The target was peptidyl-tRNA hydrolase from Nosematidae.

Target sequence: MKIVQYVFLRNDLKKFSKGALVAQACHSCVKAIEKFKNNVDTINYLKQIDDMHKVVLKIKQQDISDICEYFENNKIDYVTWVEQPENMITALSTRPYTEDTLHEHIEFIKKYKLF

Starting antibody, heavy-chain and light-chain variable domains, each numbered sequentially: VH: QVQLTESGPGLVAPSQSLSITCTVSGFPLSKYFFHWVRQPPGKGLEWLVVIGRDGDADYNSALKSRLSISKDNSKSQVFLKMNSLQTDDTAMYYCARGLFMDYWGQGTTLTVSS VL: DIELTQSPATLSVTPGDSVSLSCRASQSVDIDLHWYQQKSHESPRLLIKYASTLLSGIPSRFSGSGSGTDFTLSINSVETEDFGMYFCQQGDSDTSTFGGGTKLEIK

In silico complex, binder last:
Amino acid sequence: MKIVQYVFLRNDLKKFSKGALVAQACHSCVKAIEKFKNNVDTINYLKQIDDMHKVVLKIKQQDISDICEYFENNKIDYVTWVEQPENMITALSTRPYTEDTLHEHIEFIKKYKLF
Amino acid sequence: QVQLTESGPGLVAPSQSLSITCTVSGFPLSKYFFHWVRQPPGKGLEWLVVIGRDGDADYNSALKSRLSISKDNSKSQVFLKMNSLQTDDTAMYYCARGLFMDYWGQGTTLTVSS
Amino acid sequence: DIELTQSPATLSVTPGDSVSLSCRASQSVDIDLHWYQQKSHESPRLLIKYASTLLSGIPSRFSGSGSGTDFTLSINSVETEDFGMYFCQQGDSDTSTFGGGTKLEIK
Repeated sequence: MKIVQYVFLRNDLKKFSKGALVAQACHSCVKAIEKFKNNVDTINYLKQIDDMHKVVLKIKQQDISDICEYFENNKIDYVTWVEQPENMITALSTRPYTEDTLHEHIEFIKKYKLF
Repeated sequence: QVQLTESGPGLVAPSQSLSITCTVSGFPLSKYFFHWVRQPPGKGLEWLVVIGRDGDADYNSALKSRLSISKDNSKSQVFLKMNSLQTDDTAMYYCARGLFMDYWGQGTTLTVSS
Repeated sequence: DIELTQSPATLSVTPGDSVSLSCRASQSVDIDLHWYQQKSHESPRLLIKYASTLLSGIPSRFSGSGSGTDFTLSINSVETEDFGMYFCQQGDSDTSTFGGGTKLEIK
């Protein structure tokens, strides 16, 4: 059973270096794993650590409220990464999910293009 | 207490080089973006350059061949160098902290004159 | 390079008037447009980021709107401390630019 973590990474941070931008995605992924560490999908995801899957999607600042609202309304577990000192969201990550669990939400997620 | 203080030579002859220092205190330099912005007398603001937290820089395209930025995190200093000065480089020079320039120094005046 | 055009160049008002300052970009900057105030003999101060987000400590009579190419800074009931220069700035491209400014002055 394939377990996937979805990452929504801003691509409108043009002054960020490639390394700094990649670090944002890493921060959000780790935060999601820690917050949801007791969820069975997270546990199974980490048991298959050499086969873990992520999908990284492009977002802009203006997309963040729509994504957060959708995930809250549909009880989808996620975190935001707030970068300091700018105090702005740079990335969002779901916890790991089996593909079946997110089946109903794939059309929403696919609104955002692959990074 | 957040402070940014620009210091520079004040008066420079044409064709010479400018070196300006921004000295900061009250926060760690290494965590912030920094900009240099200038303002000719009686005119508007002109953005010159930004340096990121990891040292990457982006320059005003018209001035890129004459500008360089660097910093020393241990000394809490950001440096601007500008070569081949002309009289139209006469301006107030500001440093500004952060991606959104939320704190500015008081500026230092450069006059380029014979 | 993205040009920002501010209009009017000068706006003469009486305290208590409400005003709008325009900034137009030569190409879309989405919402990556920021507003600064500069009073006489002072450094610029950031008022608004991302077109409409007021910074902490900025009076609520200031507001910003717009996206894409057309942006507006509004001041409801101008106070005497509001006179000075106002600049827009596009901030998230590889390069950055400021508009030419609008001078807000007492009538």

Every structure and every effect described here was computed, by comparing what a structure prediction model made of each interface, and nothing was measured.

The first candidate carried heavy-chain p.Phe33Lys/light-chain p.Ser93Trp. In the starting antibody, which was the current lead, heavy-chain Phe33 in CDR-H1 lay against Lys15 and Phe16 of the target. Light-chain Ser93 in CDR-L3 made a hydrogen bond to target Lys15 through its backbone.

For the binder carrying both replacements, association with the target was predicted to be strongly disfavored relative to the current lead, which stayed unchanged. The model did not settle on a reliable placement, so no new contacts could be read. One likely contributor is charge, since Lys33 would have put a positive side chain where the lead had an aromatic ring beside the target's own Lys15.

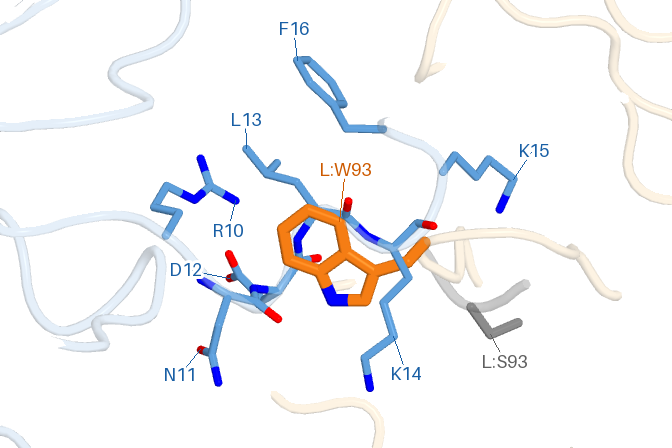
Light-chain p.Ser93Trp, with the old side chain in gray, the new one in orange and target residues including Lys14, Lys15 and Phe16 in blue, the candidate being laid onto the earlier design's pose. The close-ups each come from a single predicted structure, whose polar contacts are dashed; the description keeps to bonds found in a majority of the models.

The next candidate carried a single replacement, light-chain p.Lys49Leu. Lys49 is a framework residue, and in the current lead it made only slight contact with target Glu86.

Carrying p.Lys49Leu, the binder was predicted to attach to the target with about equal firmness, and the lead was kept. Leu49 had no lasting contact with the target. Elsewhere, heavy-chain Asp58 formed a salt bridge with target Lys15, and light-chain Asp94 gained a backbone hydrogen bond to the same lysine. Lys49 had contributed so little here that losing it probably cost little.

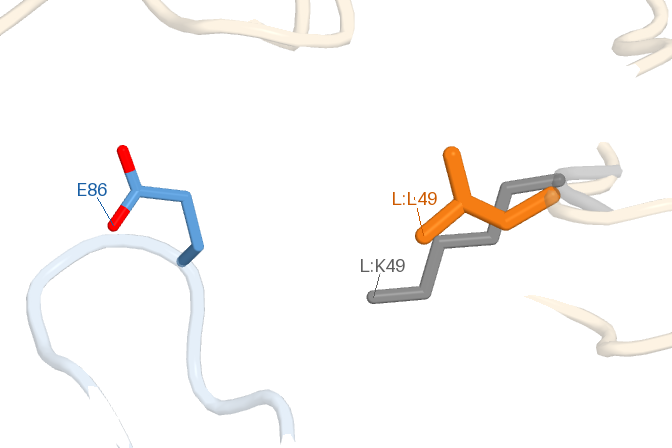
Light-chain p.Lys49Leu near target Glu86.

The third candidate combined heavy-chain p.Tyr32Leu/heavy-chain p.Phe33Asn/light-chain p.Tyr50Leu/light-chain p.Asp94Gln. In the lead, heavy-chain Tyr32 rested on target Pro85, and Phe33 on Lys15 and Phe16. Light-chain Tyr50, in CDR-L2, hydrogen-bonded to target Arg10 and lay against Gln61, while Asp94 in CDR-L3 only grazed Lys14.

The predicted binding outcome for this set, with the current lead as the point of comparison, was a large loss, and none of it was carried forward. The modelled complex was too uncertain for its contacts to be trusted. Three aromatic side chains disappeared at once, which may well have mattered, but the separate shares cannot be told apart.

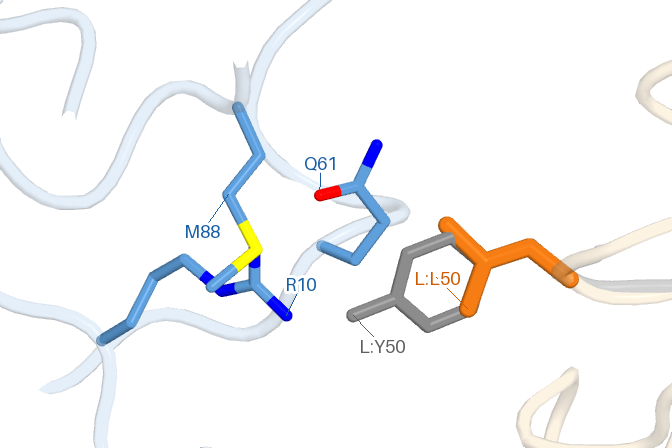
Light-chain p.Tyr50Leu beside target Arg10, Gln61 and Met88, laid onto the earlier design's pose.

The fourth candidate carried heavy-chain p.Asp58Phe/light-chain p.Ile31Thr. Asp58, in CDR-H2, had only a light touch on target Lys15. Ile31, in CDR-L1, lay against target Gln61.

With both replacements in place, the target was predicted to be engaged better than by the current lead, so this candidate became the new lead. Phe58 now lay broadly against Lys15, and Thr31 hydrogen-bonded to Gln61 while resting on Gln62. The side chain of light-chain Lys49 also gained hydrogen bonds to the backbone of Glu86 and Asn87, and light-chain Tyr50 reached Met88. A polar threonine probably suits the two glutamines better than isoleucine did, though the gain belongs to the pair.

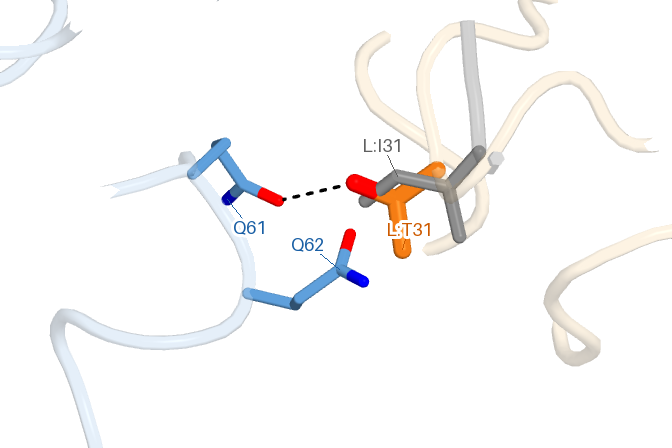
Light-chain p.Ile31Thr beside target Gln61 and Gln62.

The fifth candidate, built on that lead, carried heavy-chain p.Lys31Met/heavy-chain p.Tyr32Phe/light-chain p.Asp30Trp/light-chain p.Tyr50Gln. Heavy-chain Lys31 had brushed target Pro85, and Tyr32 had lain against it. Light-chain Asp30 had formed a salt bridge with target Lys60 and touched Gln62. Tyr50 had hydrogen-bonded to Arg10 and covered Gln61 and Met88.

Applied to this binder, the set was predicted to be strongly detrimental to binding the target, and the lead stayed as it was. The two heavy-chain positions kept much the same contacts with Pro85. Trp30 still lay on Lys60 and Gln62 but had no charge to pair with the lysine, and Gln50 kept only slight contact with Arg10, Gln61 and Met88. The light-chain changes therefore look the likelier source of the loss.

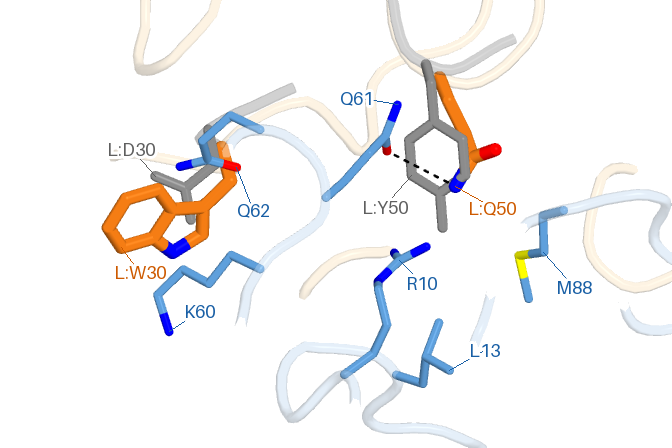
Light-chain p.Tyr50Gln and p.Asp30Trp near target residues including Arg10, Lys60, Gln61 and Met88.

The sixth candidate carried heavy-chain p.Lys31Phe/heavy-chain p.Arg53Met. Lys31 had only brushed target Pro85, whereas Arg53, in CDR-H2, had formed salt bridges with Glu83 and Glu86.

For the binder carrying this pair, association with the target was predicted to be disfavored relative to the current lead, which was retained. Phe31 still only brushed Pro85. Met53 held no lasting contact, and light-chain Asp92 also lost its salt bridge and backbone hydrogen bond to target Lys14. Methionine has no charge to offer the two glutamates, which probably explains part of the loss.

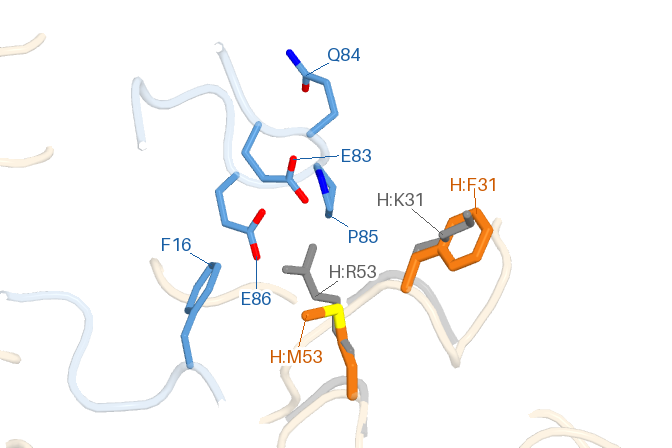
Heavy-chain p.Arg53Met and p.Lys31Phe near target Glu83, Gln84, Pro85 and Glu86.

The seventh candidate carried heavy-chain p.Tyr32Lys/heavy-chain p.Arg53His/light-chain p.Tyr50Gln/light-chain p.Asp92Glu. In the lead, Tyr32 lay on target Pro85, Arg53 bridged Glu83 and Glu86, and Tyr50 contacted Arg10, Gln61 and Met88. Asp92, in CDR-L3, held Lys14 through both a salt bridge and a backbone hydrogen bond.

Carrying these replacements, the binder was predicted to attach to the target far less firmly, and the lead did not change. No dependable arrangement emerged, so the new contacts are unknown. Asp92Glu kept the negative charge, so the other three changes are easier to suspect, but nothing here separates them.

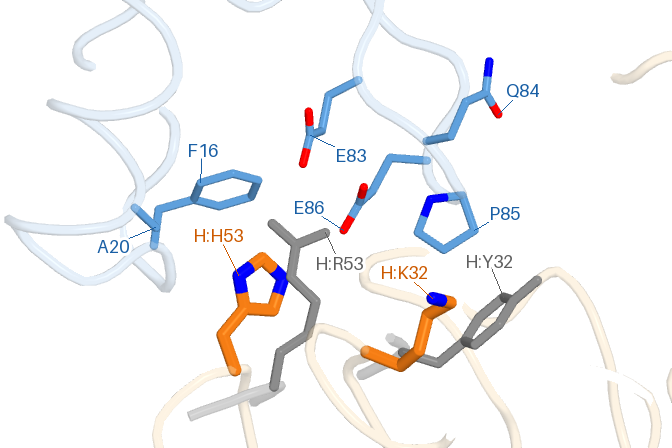
Heavy-chain p.Arg53His and p.Tyr32Lys near target Glu83, Gln84, Pro85 and Glu86.

The eighth candidate carried one replacement, light-chain p.Ser96Asp. Ser96, in CDR-L3, had no lasting contact with the target.

The predicted binding outcome for p.Ser96Asp, with the current lead as the point of comparison, was a gain, and the replacement was carried forward. Asp96 formed a salt bridge with target Lys15. The attraction between opposite charges is the likely reason, and here a single change accounts for the whole effect.

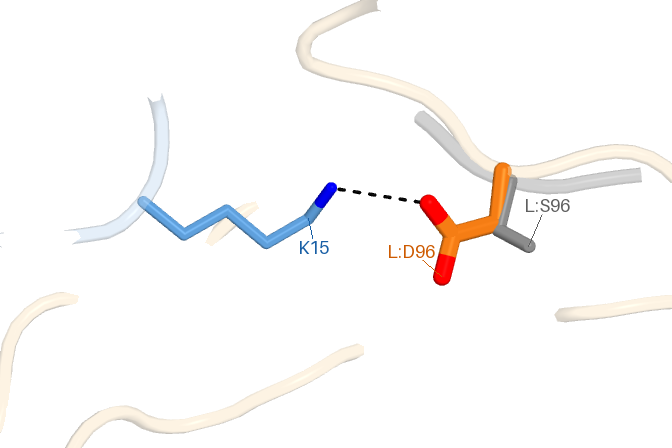
Light-chain p.Ser96Asp beside target Lys15.

The ninth candidate added light-chain p.Lys49Arg/p.Leu55Met/p.Asp92Gly/p.Asp94Thr. The side chain of Lys49 had been hydrogen-bonded to the backbone of target Glu86 and Asn87. Leu55, in CDR-L2, had touched nothing on the target. Asp92 had held Lys14 by a salt bridge and a backbone hydrogen bond, and Asp94 had lightly touched Lys14 and Lys15.

With all four in place, the target was predicted to be engaged better than by the current lead, and the set was carried forward. Arg49 kept its predecessor's hydrogen bonds, and Met55 still touched nothing. Gly92 merely grazed Lys14, while Thr94 now lay against it. Heavy-chain Phe100 also gained contact with Glu86. The contacts do not clearly explain the gain, because a salt bridge was given up along the way, and no single replacement can claim it.

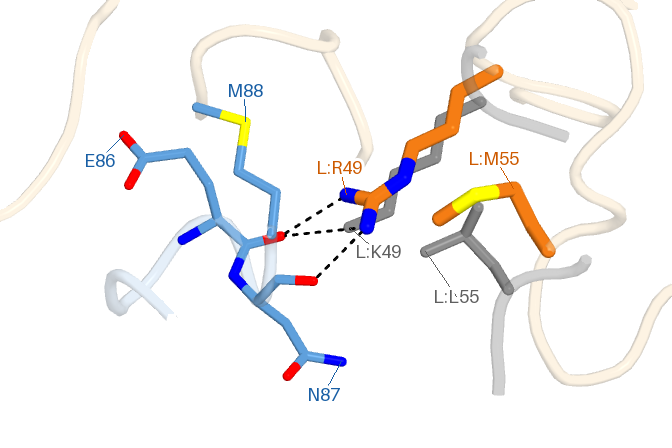
Light-chain p.Lys49Arg and p.Leu55Met near target Glu86, Asn87 and Met88.

The tenth candidate carried light-chain p.Gly92Tyr. Gly92 was the newly installed residue that only grazed target Lys14.

Applied to this binder, p.Gly92Tyr was predicted to be about neutral for binding the target, and glycine stayed in the lead. Tyr92 made a backbone hydrogen bond to Lys14, and heavy-chain Arg53 gained one from its side chain to the backbone of Gln84. Why these additions brought no predicted benefit is not clear from the contacts.

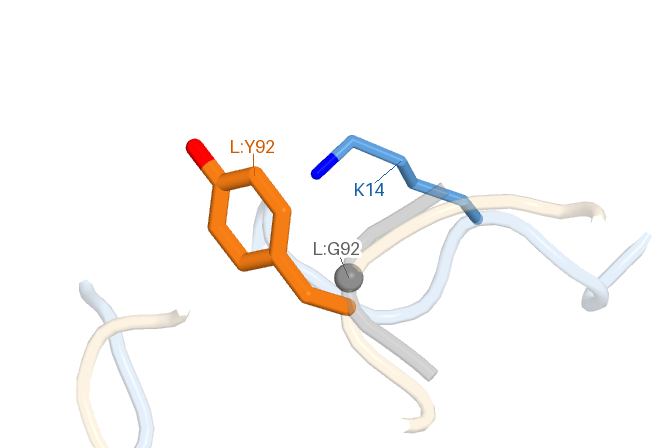
Light-chain p.Gly92Tyr beside target Lys14.

The eleventh candidate carried heavy-chain p.Arg53Thr/light-chain p.Arg49Gln/light-chain p.Gly92Leu/light-chain p.Thr94Leu. Arg53 bridged target Glu83 and Glu86, Arg49 hydrogen-bonded to the backbone of Glu86 and Asn87, Gly92 grazed Lys14, and Thr94 lay against Lys14.

For the binder carrying this set, association with the target was predicted to be strongly disfavored relative to the current lead, which stayed in place. Thr53 and Gln49 held no lasting contacts. Leu92 still only grazed Lys14, and Leu94 covered Lys14 and Lys15. The binder also shifted on the target, and heavy-chain Asp54 lost its hydrogen bond to Ser17, Leu99 its contact with Lys15, and Phe100 its contact with Glu86. Losing two arginines on the target's acidic side plausibly contributed.

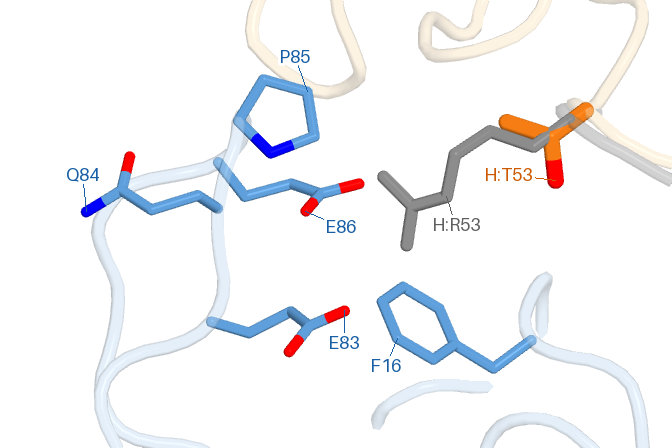
Heavy-chain p.Arg53Thr near target Glu83, Gln84, Pro85 and Glu86.

The twelfth candidate carried heavy-chain p.Leu99Gln/light-chain p.Asp30Trp/light-chain p.Arg49Phe/light-chain p.Asp96His. Leu99, in CDR-H3, lay against target Lys15 and Glu86. Asp30 paired with Lys60, Arg49 held the backbone of Glu86 and Asn87, and Asp96 paired with Lys15.

Carrying these replacements, the binder was predicted to attach to the target far less firmly, and the lead was kept. The model gave no trustworthy placement. The set removed two negative charges that had faced target lysines, a likely but unproven part of the loss.

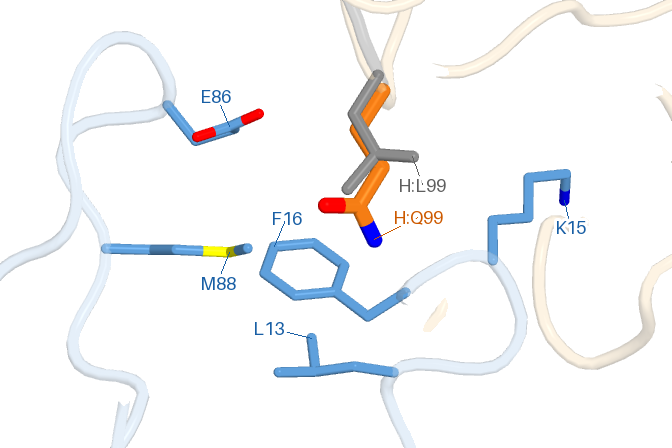
Heavy-chain p.Leu99Gln near target residues including Lys15, Glu86 and Met88, laid onto the earlier design's pose.

The thirteenth candidate carried heavy-chain p.Arg53Ser/light-chain p.Gly91Lys. Arg53 again bridged target Glu83 and Glu86. Gly91, in CDR-L3, made slight contact with Lys14 and Lys15.

The predicted binding outcome for this pair, with the current lead as the point of comparison, was a large loss, and neither replacement was kept. Its contacts could not be read with any confidence. Charge could have hurt twice, through the arginine lost near two glutamates and the lysine added near two lysines.

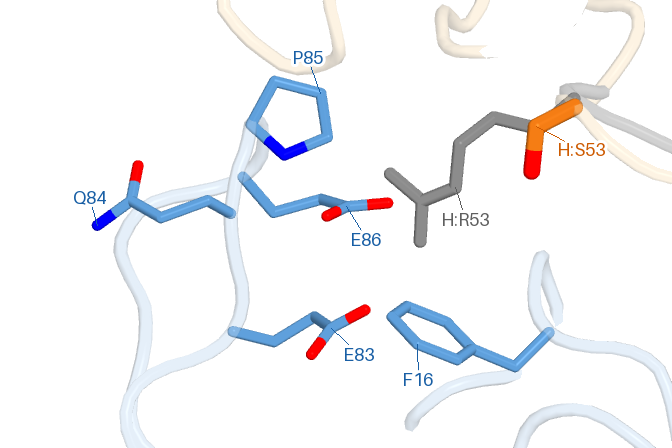
Heavy-chain p.Arg53Ser near target Glu83, Gln84, Pro85 and Glu86.

The fourteenth candidate carried heavy-chain p.Phe100Tyr/light-chain p.Ser93Asp. Phe100, in CDR-H3, lay against target Glu86 and Met88, and Ser93 made its backbone hydrogen bond to Lys15.

With both in place, the target was predicted to be engaged worse than by the current lead, which was retained. Tyr100 stayed against Glu86 and hydrogen-bonded to its backbone, but left Met88, which heavy-chain Leu99 and light-chain Tyr50 now touched. Tyr50 lost its hydrogen bond to Arg10. Asp93 kept the backbone bond to Lys15. The more polar tyrosine may suit Met88 less well than phenylalanine, though the pair was not separated.

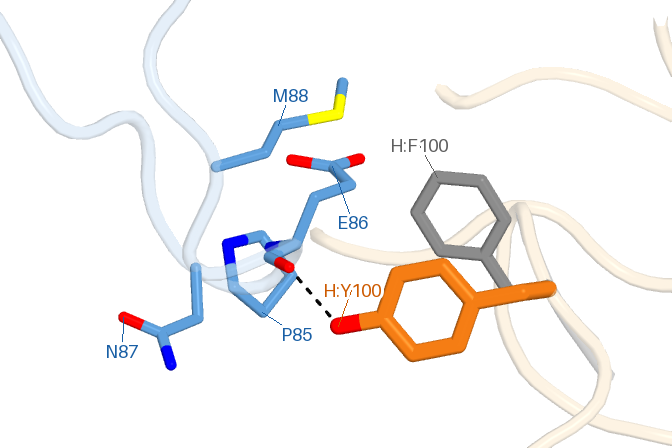
Heavy-chain p.Phe100Tyr near target Pro85, Glu86, Asn87 and Met88.

The fifteenth candidate carried heavy-chain p.Tyr32Arg/heavy-chain p.Phe58Leu/light-chain p.Asp30Phe/light-chain p.Asp32Pro. Tyr32 lay on target Pro85, Phe58 on Lys15, and Asp30 paired with Lys60. Light-chain Asp32, in CDR-L1, came only lightly against Asp12.

Applied to this binder, the set was predicted to be strongly detrimental to binding the target, and the lead was unchanged. No reliable placement was found. The loss of Asp30's charge opposite Lys60 is one plausible cause among several.

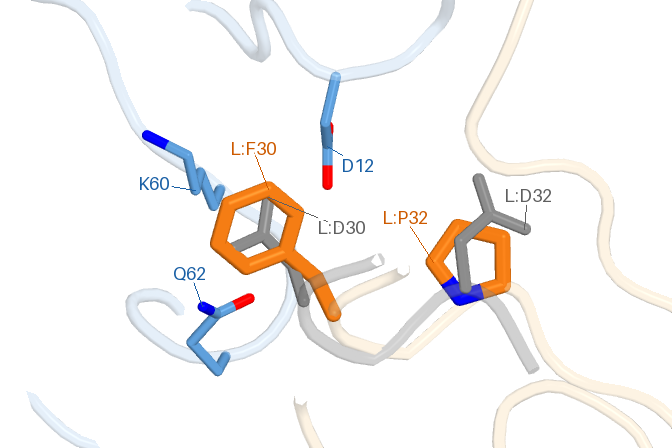
Light-chain p.Asp30Phe and p.Asp32Pro near target Asp12, Lys60 and Gln62.

The sixteenth candidate carried light-chain p.Gly91Ser. Gly91 made slight contact with target Lys14 and Lys15.

For the binder carrying p.Gly91Ser, association with the target was predicted to be about on par with the current lead, and glycine was kept. Ser91 touched only Lys15, again lightly. Light-chain Asp32 also came close to target Asp12, an unfavorable meeting of like charges. A small, uncharged residue replaced another, which fits the small effect.

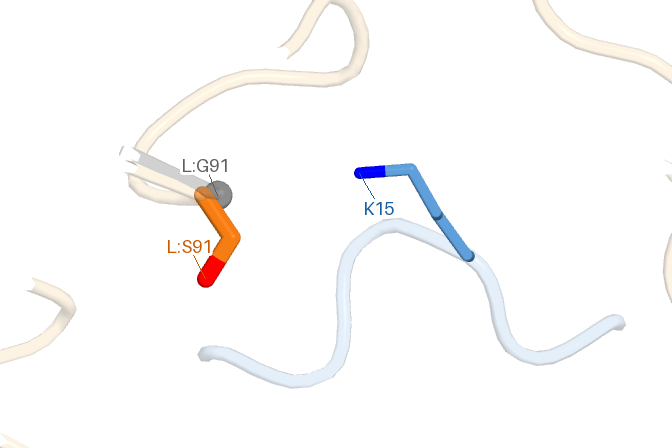
Light-chain p.Gly91Ser beside target Lys15.

The seventeenth candidate carried heavy-chain p.Arg53Ser/light-chain p.Asp96Ser. Arg53 bridged target Glu83 and Glu86, and Asp96 bridged Lys15.

Carrying this pair, the binder was predicted to attach to the target less firmly, and the lead stood. Neither serine held a lasting contact. Serine is uncharged, so salt bridges were lost on both chains, the probable reason for the decline.

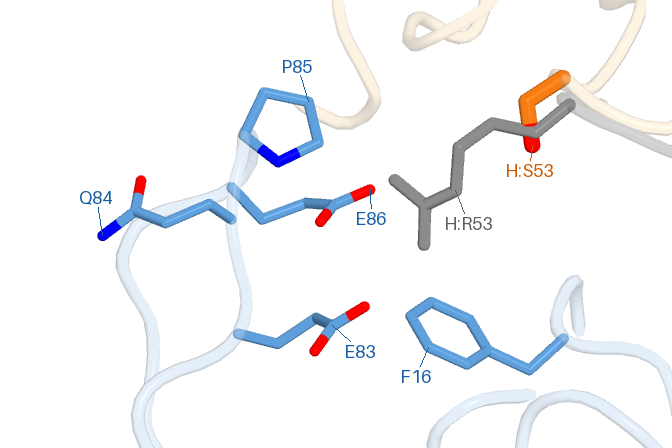
Heavy-chain p.Arg53Ser near target Glu83, Gln84, Pro85 and Glu86.

The best design overall was therefore the ninth candidate. It joined heavy-chain p.Asp58Phe with light-chain p.Ile31Thr, p.Lys49Arg, p.Leu55Met, p.Asp92Gly, p.Asp94Thr and p.Ser96Asp, and was predicted to bind far better than the starting antibody.

Best design, heavy-chain and light-chain variable domains: VH: QVQLTESGPGLVAPSQSLSITCTVSGFPLSKYFFHWVRQPPGKGLEWLVVIGRDGDAFYNSALKSRLSISKDNSKSQVFLKMNSLQTDDTAMYYCARGLFMDYWGQGTTLTVSS VL: DIELTQSPATLSVTPGDSVSLSCRASQSVDTDLHWYQQKSHESPRLLIRYASTLMSGIPSRFSGSGSGTDFTLSINSVETEDFGMYFCQQGGSTTDTFGGGTKLEIK

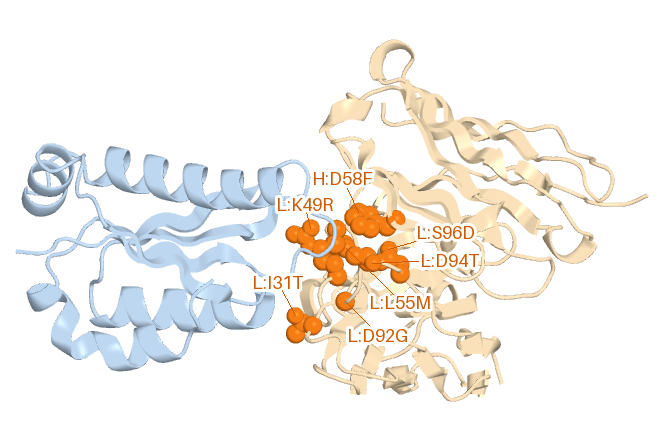
The whole complex of the best design, with the target in pale blue, the binder in pale orange and the side chains that differ from the start as orange spheres.

Taken together, the predictions favored a binder that matched the target's split charge. Target Glu83 and Glu86 called for a positive side chain, which heavy-chain Arg53 supplied. Methionine, histidine, threonine and serine there all accompanied losses, though always alongside other changes. Target Lys15 and Lys60 called for negative ones. Light-chain Asp96 was the clearest case, because its gain was seen alone. Asp30 was lost only within larger sets, all of them strongly disfavored.

Aromatic side chains appeared to carry much of the rest. Heavy-chain Tyr32 against Pro85, Phe33 against Lys15 and Phe16, Phe58 against Lys15, Phe100 against Glu86 and Met88, and light-chain Tyr50 near Arg10 and Gln61 were each best left in place on this evidence, all of it from combined changes. Heavy-chain Leu99 belongs with them, with the same caution.

At light-chain position 49, a long, positive side chain could hold the backbone of Glu86 and Asn87, yet leucine was neutral in the starting antibody, so its value seemed to depend on the surrounding pose. Thr31 suited the glutamines at 61 and 62. Light-chain positions 91 and 92 were tolerant, with serine at 91 and tyrosine at 92 each about neutral alone. What the predictions advised against was stripping charge from Arg53, Asp30 or Asp96, adding positive charge near Lys14 and Lys15, and replacing several contact residues at once.